# Mutation trials on a nanobody against TusB

The target was the sulfurtransferase complex subunit TusB, from Pseudomonadota.

Target sequence: MSILHTVNKSPFEKSSLDSCLSMAKEGSALLLIEDGIFAALKGTAKESQMKDASQKLKLYVLGPDLKARGMAEERVIEGVEVVDYAGFVDLAAAYDKVSAWV

Starting nanobody, numbered sequentially along the chain: QVQLVESGGGLVQPGGSLRLSCAASGFTVEDNLMTWVRQAPGKGPEWIAVIKDDFPLYRTDSTKGRFTISRDNAKNTLYLQMTSLKPEDTALYYCAKVEKGEPEPAYRGPGTQVTVSS

Co-folded model of the target and the binder:
């Protein structure tokens, strides 16, 4: 069973990212949306953790949510793919389940 | 036989509200990726909201938080609550079931017309 995980809270305010990463199986995907996009940025305390996660998970960040928060795509960690709304729909259709971490 | 039937469209003044319904048969909305799509005259289709596993996602660039997708699994029905309607929201609105691995909806209803005009 393939799972698309979503995290919508900042890792600097909530532990939902940590919980998600501890539970996610190799070959699953993680999409960062809303305030979760702050986990995808270079130069933060989460950069090392996210780079390690990219070795077993496919990592994505929602581009419109970056733009809404004034974050340029060049600030996104290598190994995290920026997707648009159409890309989110494609991911939701490609995986068996969507599991939201709030 | 998969079937989707939309209702709740109509003529509404700018600033008004409508709730669209999509009655499904032949499958369960609970178990599937469901979407609302609109198509204005002379334009291509625009998806505006999806829902899967009680998790909604919205196209916020054009709807700006004015639309809410929801479902009632007991009635096997999908909803779109629209508020603060604008003339540019005028379109045929239809619901669709999105198949795994397909970039476009495989099954859709005939749609319900929404016209926002003074």
């Amino acid at each position: 069973m393939s799972i698309l995980h979503t995290v919508n809270k900042s890792p600097f305010e909530k532990s939902s990212l940590d919980s998600c990463l501890s539970m996610a199986k190799e070959g699953s995907a993680l999409l960062l949306i809303e305030d979760g996009i702050f986990a995808a940025l270079k130069g933060t305390a989460k950069e090392s953790q996210m780079k390690d996660a990219s070795q077993k998970l496919k990592l994505y960040v929602l581009g419109p949510d970056l733009k809404a928060r004034g974050m340029a795509e060049e600030r996104v960690i290598e190994g995290v793919e920026v997707v648009d709304y159409a890309g989110f729909v494609d991911l939701a259709a490609a995986y068996d389940k969507v599991s939201a971490w709030v | 036989q998969v079937q989707l039937v939309e209702s709740g469209g109509g003529l509404v003044q700018p600033g008004g509200s409508l709730r669209l319904s999509c009655a499904a048969s032949g499958f369960t909305v609970e178990d599937n990726l469901m979407t609302w799509v609109r198509q204005a005259p002379g334009k291509g289709p625009e998806w505006i909201a999806v829902i899967k596993d009680d998790f909604p996602l919205y196209r916020t660039d054009s709807t700006k938080g004015r639309f809410t997708i929801s479902r009632d699994n007991a009635k096997n029905t999908l909803y779109l609550q629209m508020t603060s309607l604008k003339p540019e929201d005028t379109a045929l609105y239809y619901c669709a079931k999105v198949e795994k691995g397909e970039p476009e909806p495989a099954y859709r209803g005939p749609g319900t017309q929404v016209t926002v005009s003074s």

All structures and binding changes described here were computed predictions, and none was measured.

## Trial 1

If I had to sum up aspartate in place of Lys52 plus valine in place of Lys100 in a word, the prediction would be "worse". In the starting binder, Lys52 in CDR2 hydrogen-bonded to the backbone of target Ala92 and Tyr95 and lay against target Val98. Lys100 in CDR3 touched target Ala93 and Ala94 and formed a salt bridge with target Asp96.

The variant could not be placed reliably, so its contacts were unknown. A short, negative aspartate could not have donated lysine's hydrogen bonds, although either mutation may have contributed. The starting design remained the parent sequence.

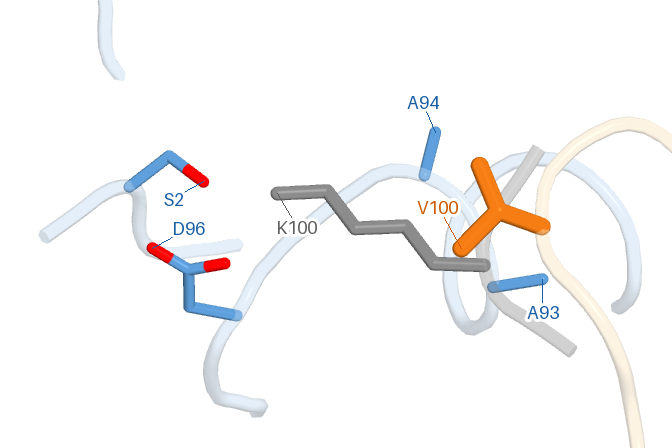
Valine in place of Lys100, overlaid on the parent's pose near target Ala93, Ala94 and Asp96, with the old side chain gray, the new one orange and target residues blue. In every panel, a dashed line is a polar contact in that particular model; a bond that most other predictions lack is treated as absent in the text.

## Trial 2

Valine in place of Lys52, with histidine in place of Phe55, made predicted binding weaker. Phe55 in CDR2 had rested on a largely nonpolar patch formed by target Thr6, Ile33, Phe88, Val98 and Ala100. No dependable model of the new complex emerged. Histidine may have been too polar for that patch, and valine lacked the amine with which Lys52 reached the target backbone. Neither mutation was kept.

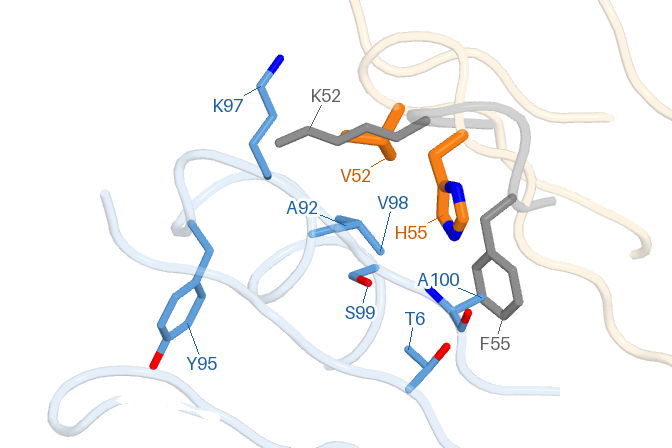
Histidine in place of Phe55 and valine in place of Lys52, with target Thr6, Ala92, Tyr95, Val98 and Ala100.

## Trial 3

When the binder took serine in place of Pro56 and tyrosine in place of Leu57, its complex with the target was predicted to form far more readily. Leu57 in CDR2 had touched only target Phe88. Tyrosine spread across target Ile33, Leu62, Asp65, Tyr85 and Phe88 and hydrogen-bonded to Asp65. A ring with a hydroxyl tip seemed well matched to a nonpolar surface bordered by a carboxylate.

Binder position 56 made no lasting contact before or after, but binder Asp54 gained a hydrogen bond to the backbone of target Ala100. Removing proline may have let the loop settle differently, though this trial alone could not divide the credit. Both mutations entered the parent sequence.

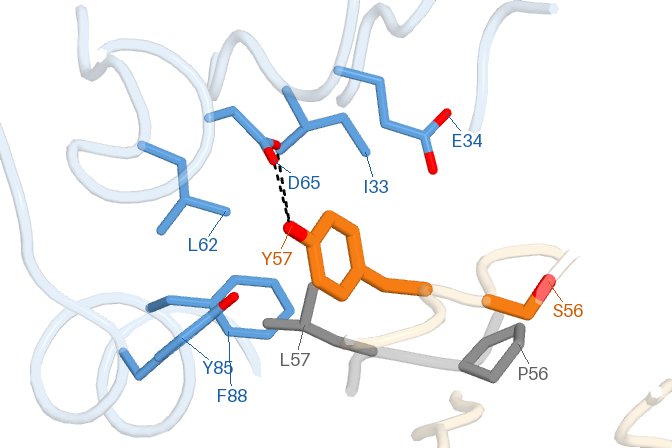
Tyrosine in place of Leu57 and serine in place of Pro56, with target Ile33, Leu62, Asp65, Tyr85 and Phe88.

## Trial 4

The way I saw it, tyrosine in place of Leu33 was a large loss for predicted binding. Leu33 in CDR1 had sat against target Ala92, on a helix, and the variant had no trustworthy placement. Alanine lets a partner come close to the helix backbone, so there may have been too little room for a bulky ring. Leucine stayed.

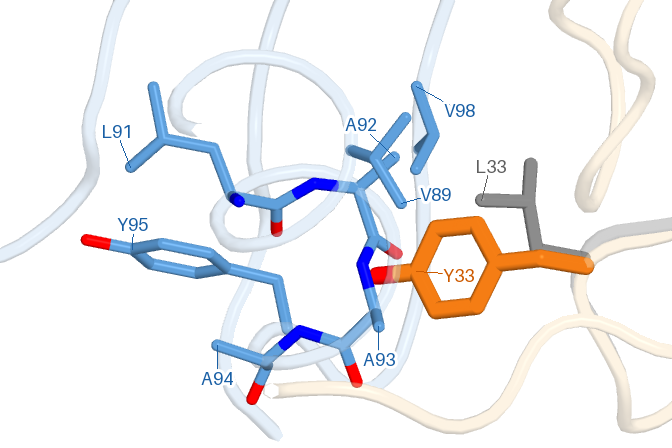
Tyrosine in place of Leu33, overlaid on the parent's pose near target Val89, Ala92 and Ala93.

## Trial 5

The mutations placing leucine at both Val29 and Tyr57 severely compromised predicted affinity for the target. Position 29 in CDR1 had no stable contact in either form. Binder Leu57 still touched target Leu62, Tyr85 and Phe88, but lost target Ile33 and Asp65, including the hydrogen bond. That made position 57 the likelier cause, although an indirect effect from position 29 remained possible. The parent sequence was unchanged.

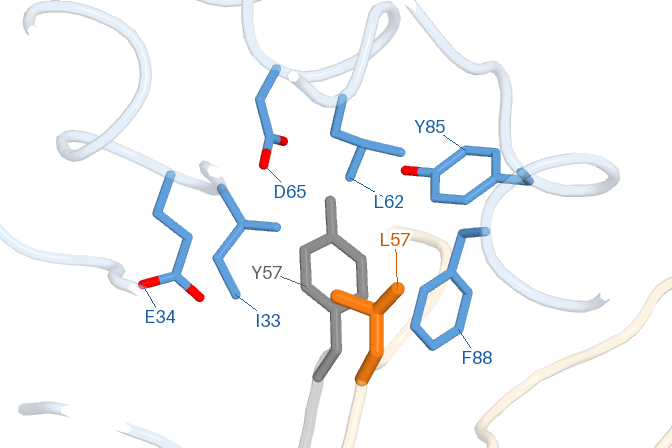
Leucine in place of Tyr57, with target Ile33, Leu62, Asp65, Tyr85 and Phe88.

## Trial 6

For the variant with histidine in place of Asp53 and aspartate in place of Glu99, computed affinity declined. Asp53 in CDR2 had formed a salt bridge with target Lys97 and a hydrogen bond to the backbone of target Val98. Histidine stayed against that lysine but made neither polar interaction.

Position 99 in CDR3 only grazed target Ala93 before and after, and the binder's own Val98 gained contact with target Val89. The missing carboxylate at position 53 seemed the best explanation for the decline. Both mutations were dropped.

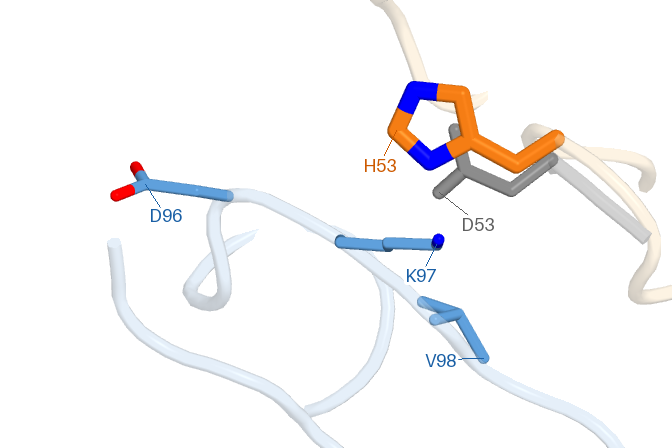
Histidine in place of Asp53, with target Asp96, Lys97 and Val98.

## Trial 7

In a word, the predicted effect of alanine in place of Lys100 was roughly "neutral". In this parent, binder Lys100 merely brushed target Asp90 and no longer showed its original salt bridge. Alanine nestled against target Ala93 and Ala94. The long, charged side chain therefore appeared dispensable here, but with no clear gain the parent sequence kept lysine.

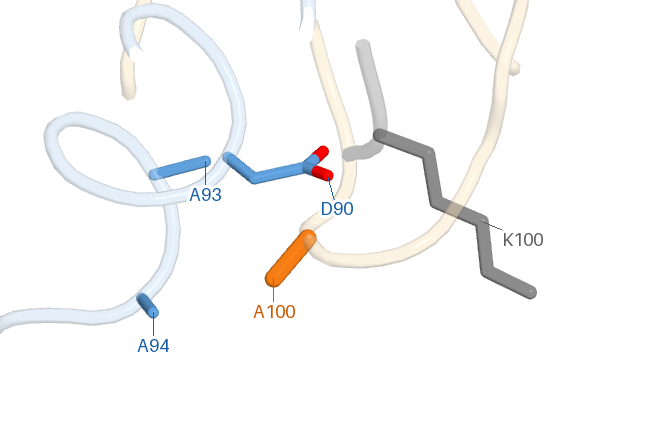
Alanine in place of Lys100, with the parent binder overlaid on the variant's pose near target Asp90, Ala93 and Ala94.

## Trial 8

Isoleucine in place of Tyr57 made modelled binding much weaker. Tyrosine had spanned the surface from target Phe88 to Asp65, whereas the variant's position on the target was too uncertain to assign contacts. A shorter, branched side chain with no hydroxyl probably could not serve that whole surface. Tyrosine was retained.

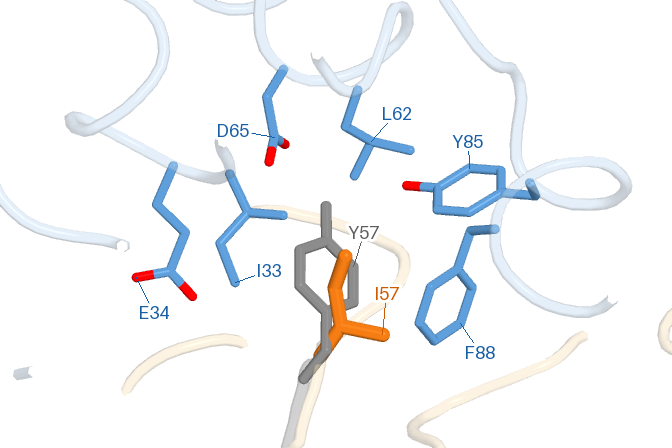
Isoleucine in place of Tyr57, with target Ile33, Leu62, Asp65, Tyr85 and Phe88.

## Trial 9

With leucine in place of Phe55, the binder was expected to form its complex more readily. Leucine kept the contacts with target Thr6, Phe88 and Val98 and gave up those with target Ile33 and Ala100. Nearby, binder Asp53 gained contact with target Val98.

The contacts did not fully explain the improvement. Perhaps a smaller side chain that was still hydrophobic let CDR2 sit more comfortably against the target strand. Leu55 joined the parent sequence.

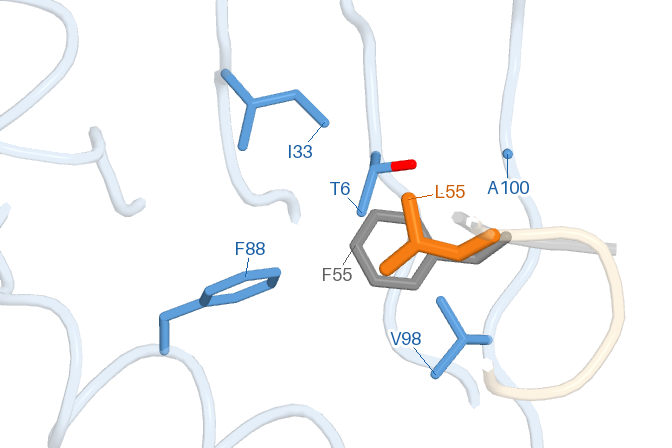
Leucine in place of Phe55, with target Thr6, Ile33, Phe88, Val98 and Ala100.

## Trial 10

As I read the prediction, phenylalanine in place of Tyr57 was a major loss for binding. The ring still met target Leu62, Tyr85 and Phe88, but no longer touched target Ile33 or Asp65, and the hydrogen bond was gone. Binder Leu33 also lost contact with target Val89.

Because this mutation removed only the hydroxyl, it suggested that an aromatic ring was insufficient and that the bond to target Asp65 helped seat the binder. The parent sequence kept tyrosine.

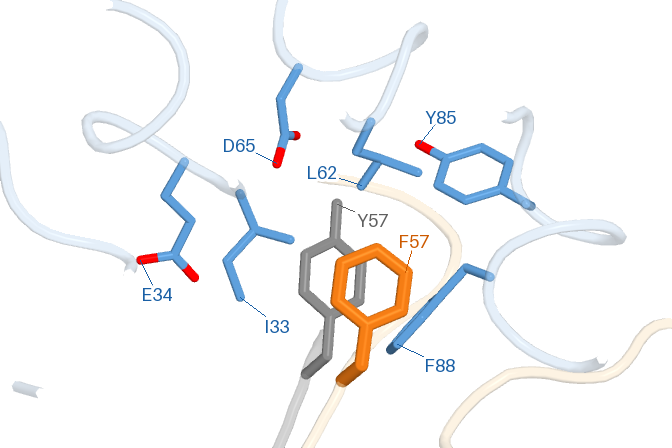
Phenylalanine in place of Tyr57, with target Ile33, Leu62, Asp65, Tyr85 and Phe88.

## Trial 11

The paired mutations, leucine in place of Tyr57 and arginine in place of Glu104, compromised predicted affinity. Leucine touched target Ile33, Leu62 and Phe88 but lost target Asp65 and Tyr85. Binder Lys52 also lost its hydrogen bonds to the backbone of target Ala92 and Tyr95, suggesting a disturbance across CDR2.

Position 104 in CDR3 made no persistent contact with either charge, so its contribution was unclear. Neither mutation was carried forward.

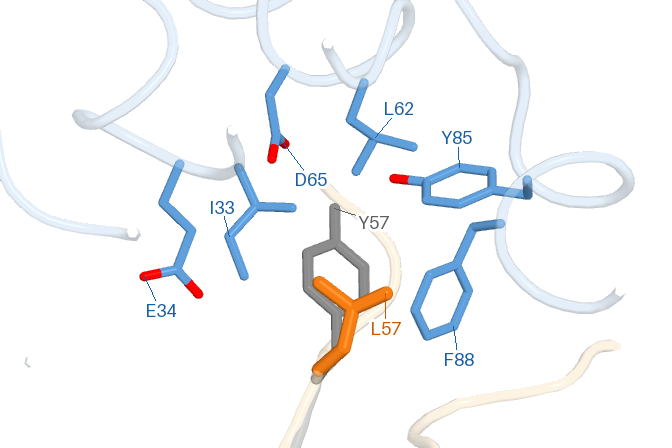
Leucine in place of Tyr57, with target Ile33, Glu34, Leu62, Asp65, Tyr85 and Phe88.

## Trial 12

For the variant with alanine in place of Asp53 and isoleucine in place of Arg59, predicted affinity fell sharply. Binder Asp53 had engaged target Lys97 and Val98, while Arg59 in CDR2 lay against target Tyr85 and hydrogen-bonded to it through the binder backbone.

The variant gave no credible bound arrangement. Alanine could not have kept the salt bridge, and isoleucine may have fitted poorly beside the target tyrosine, but the effects were inseparable. The parent sequence stood.

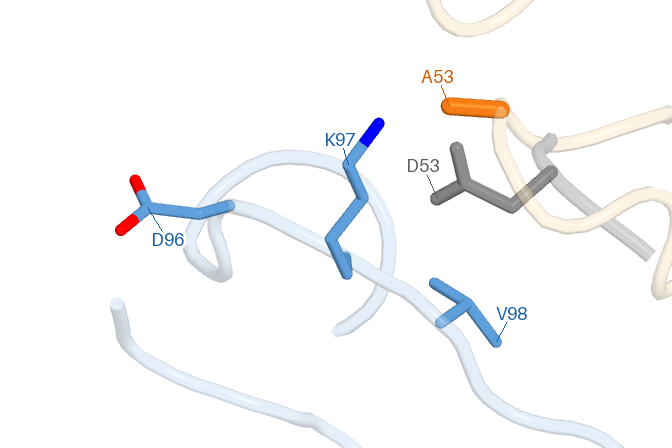
Alanine in place of Asp53, overlaid on the parent's pose near target Asp96, Lys97 and Val98.

## Trial 13

If I had to sum up glutamine in place of Lys52, tryptophan in place of Asp53, methionine in place of Tyr57 and glycine in place of Lys100, the prediction would be "far worse". The CDR2 mutations replaced the side chains that had bonded to target Asp65, target Lys97 and the target backbone. Binder Lys100 had touched only target Ala94.

The complex could not be modelled with confidence. The combined loss of polar anchors was a plausible cause, though no single mutation could be blamed. All were discarded.

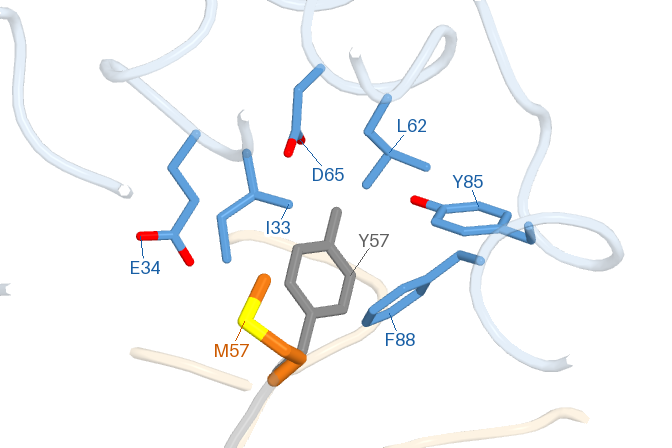
Methionine in place of Tyr57, overlaid on the parent's pose near target Ile33, Leu62, Asp65, Tyr85 and Phe88.

## Trial 14

Proline in place of Ser56 made computed binding far weaker. Serine had no consistent target contact, and the variant had no reliable placement, so contacts offered no explanation.

Proline restricts backbone geometry and lacks an amide hydrogen. The starting design had accommodated it, but it may have prevented the CDR2 shape needed with Leu55 and Tyr57 on either side. Serine stayed in the parent sequence.

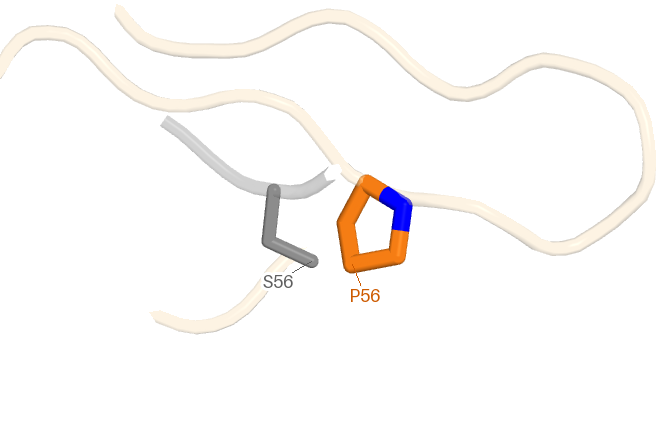
Proline in place of Ser56, with no target residue near enough to be drawn.

## Trial 15

When the binder took glutamate in place of Asp54 and glycine in place of Arg59, its complex was predicted to form far less readily. Glutamate preserved the hydrogen bond to the backbone of target Ala100 but lost aspartate's close fit against target Ser99 and Ala100. Glycine likewise kept its backbone hydrogen bond to target Tyr85 but had no side chain to lay against it.

Since the hydrogen bonds survived, lost packing or added loop flexibility seemed responsible, with neither position isolated. The variant was set aside.

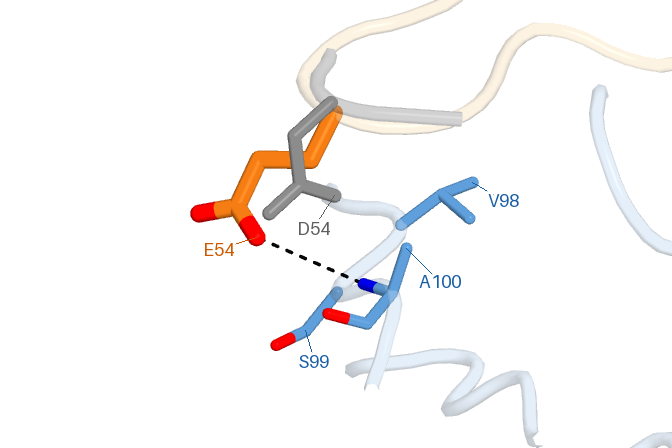
Glutamate in place of Asp54, with target Val98, Ser99 and Ala100.

## Trial 16

The way I saw it, serine in place of Glu30, tryptophan in place of Arg59, lysine in place of Glu102 and glycine in place of Pro103 were together a gain for predicted binding. Binder Trp59 lacked the earlier backbone hydrogen bond to target Tyr85 but covered target Tyr85, Phe88 and Val89, a helical face suited to a broad aromatic ring. Framework Trp47 lost its contact with target Tyr85.

In CDR3, positions 102 and 103 had made no steady contact. Now the backbones of binder Gly101 and Gly103 hydrogen-bonded to target Asp90, which binder Lys102 lightly touched. Glycine supplied an amide hydrogen that proline lacked, and the charge reversal may have eased the approach to the carboxylate. Position 30 in CDR1 still made no lasting contact. No mutation could be credited alone, and all were carried forward.

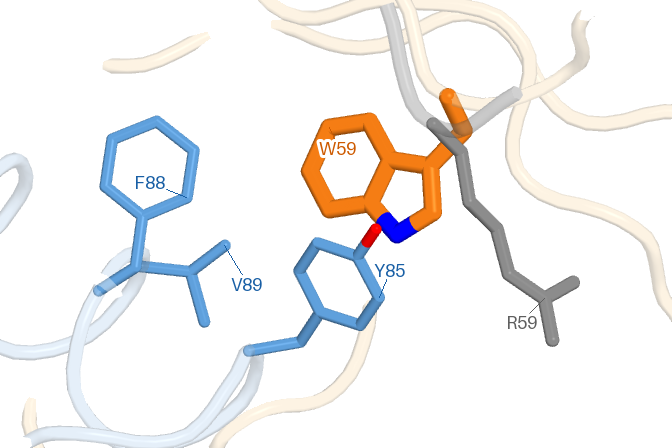
Tryptophan in place of Arg59, with target Tyr85, Phe88 and Val89.

## The resulting design and the target's preferences

The best design came from trial 16 and had this sequence: QVQLVESGGGLVQPGGSLRLSCAASGFTVSDNLMTWVRQAPGKGPEWIAVIKDDLSYYWTDSTKGRFTISRDNAKNTLYLQMTSLKPEDTALYYCAKVEKGKGEPAYRGPGTQVTVSS

It differed from the start by Ser30, Leu55, Ser56, Tyr57, Trp59, Lys102 and Gly103. Its predicted binding was far better, and its interface was modelled with confidence.

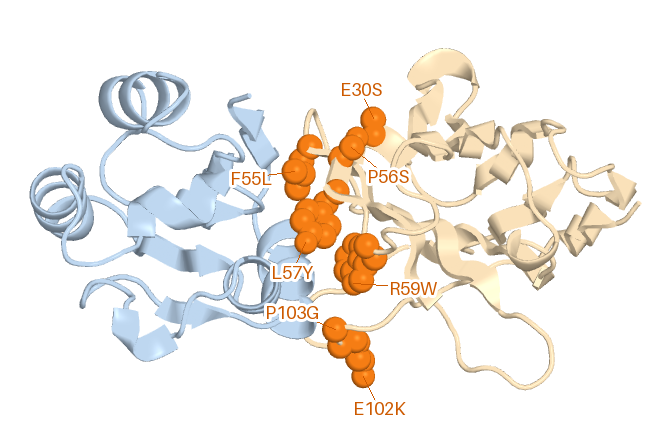
The whole final complex, with the target pale blue, the binder pale orange and side chains that differ from the start as orange spheres.

The predictions favored an interface carried by CDR2. The clearest preference was tyrosine at binder position 57, with its ring on the surface around target Leu62, Tyr85 and Phe88 and its hydroxyl bonded to target Asp65. Beside it, they favored leucine over phenylalanine at 55 and serine over proline at 56.

Evidence from combined mutations was less certain. It favored binder Lys52 as a donor to the target backbone, Asp53 opposite target Lys97, and a short Asp54 against target Ser99 and Ala100. It also supported a broad aromatic at binder position 59 and a CDR3 backbone able to donate hydrogen bonds to target Asp90. Binder position 100 tolerated alanine.

The predictions disfavored phenylalanine or aliphatic side chains at binder position 57, proline just before that tyrosine, a bulky tyrosine at 33, and combinations that removed the charged anchors at 52 and 53.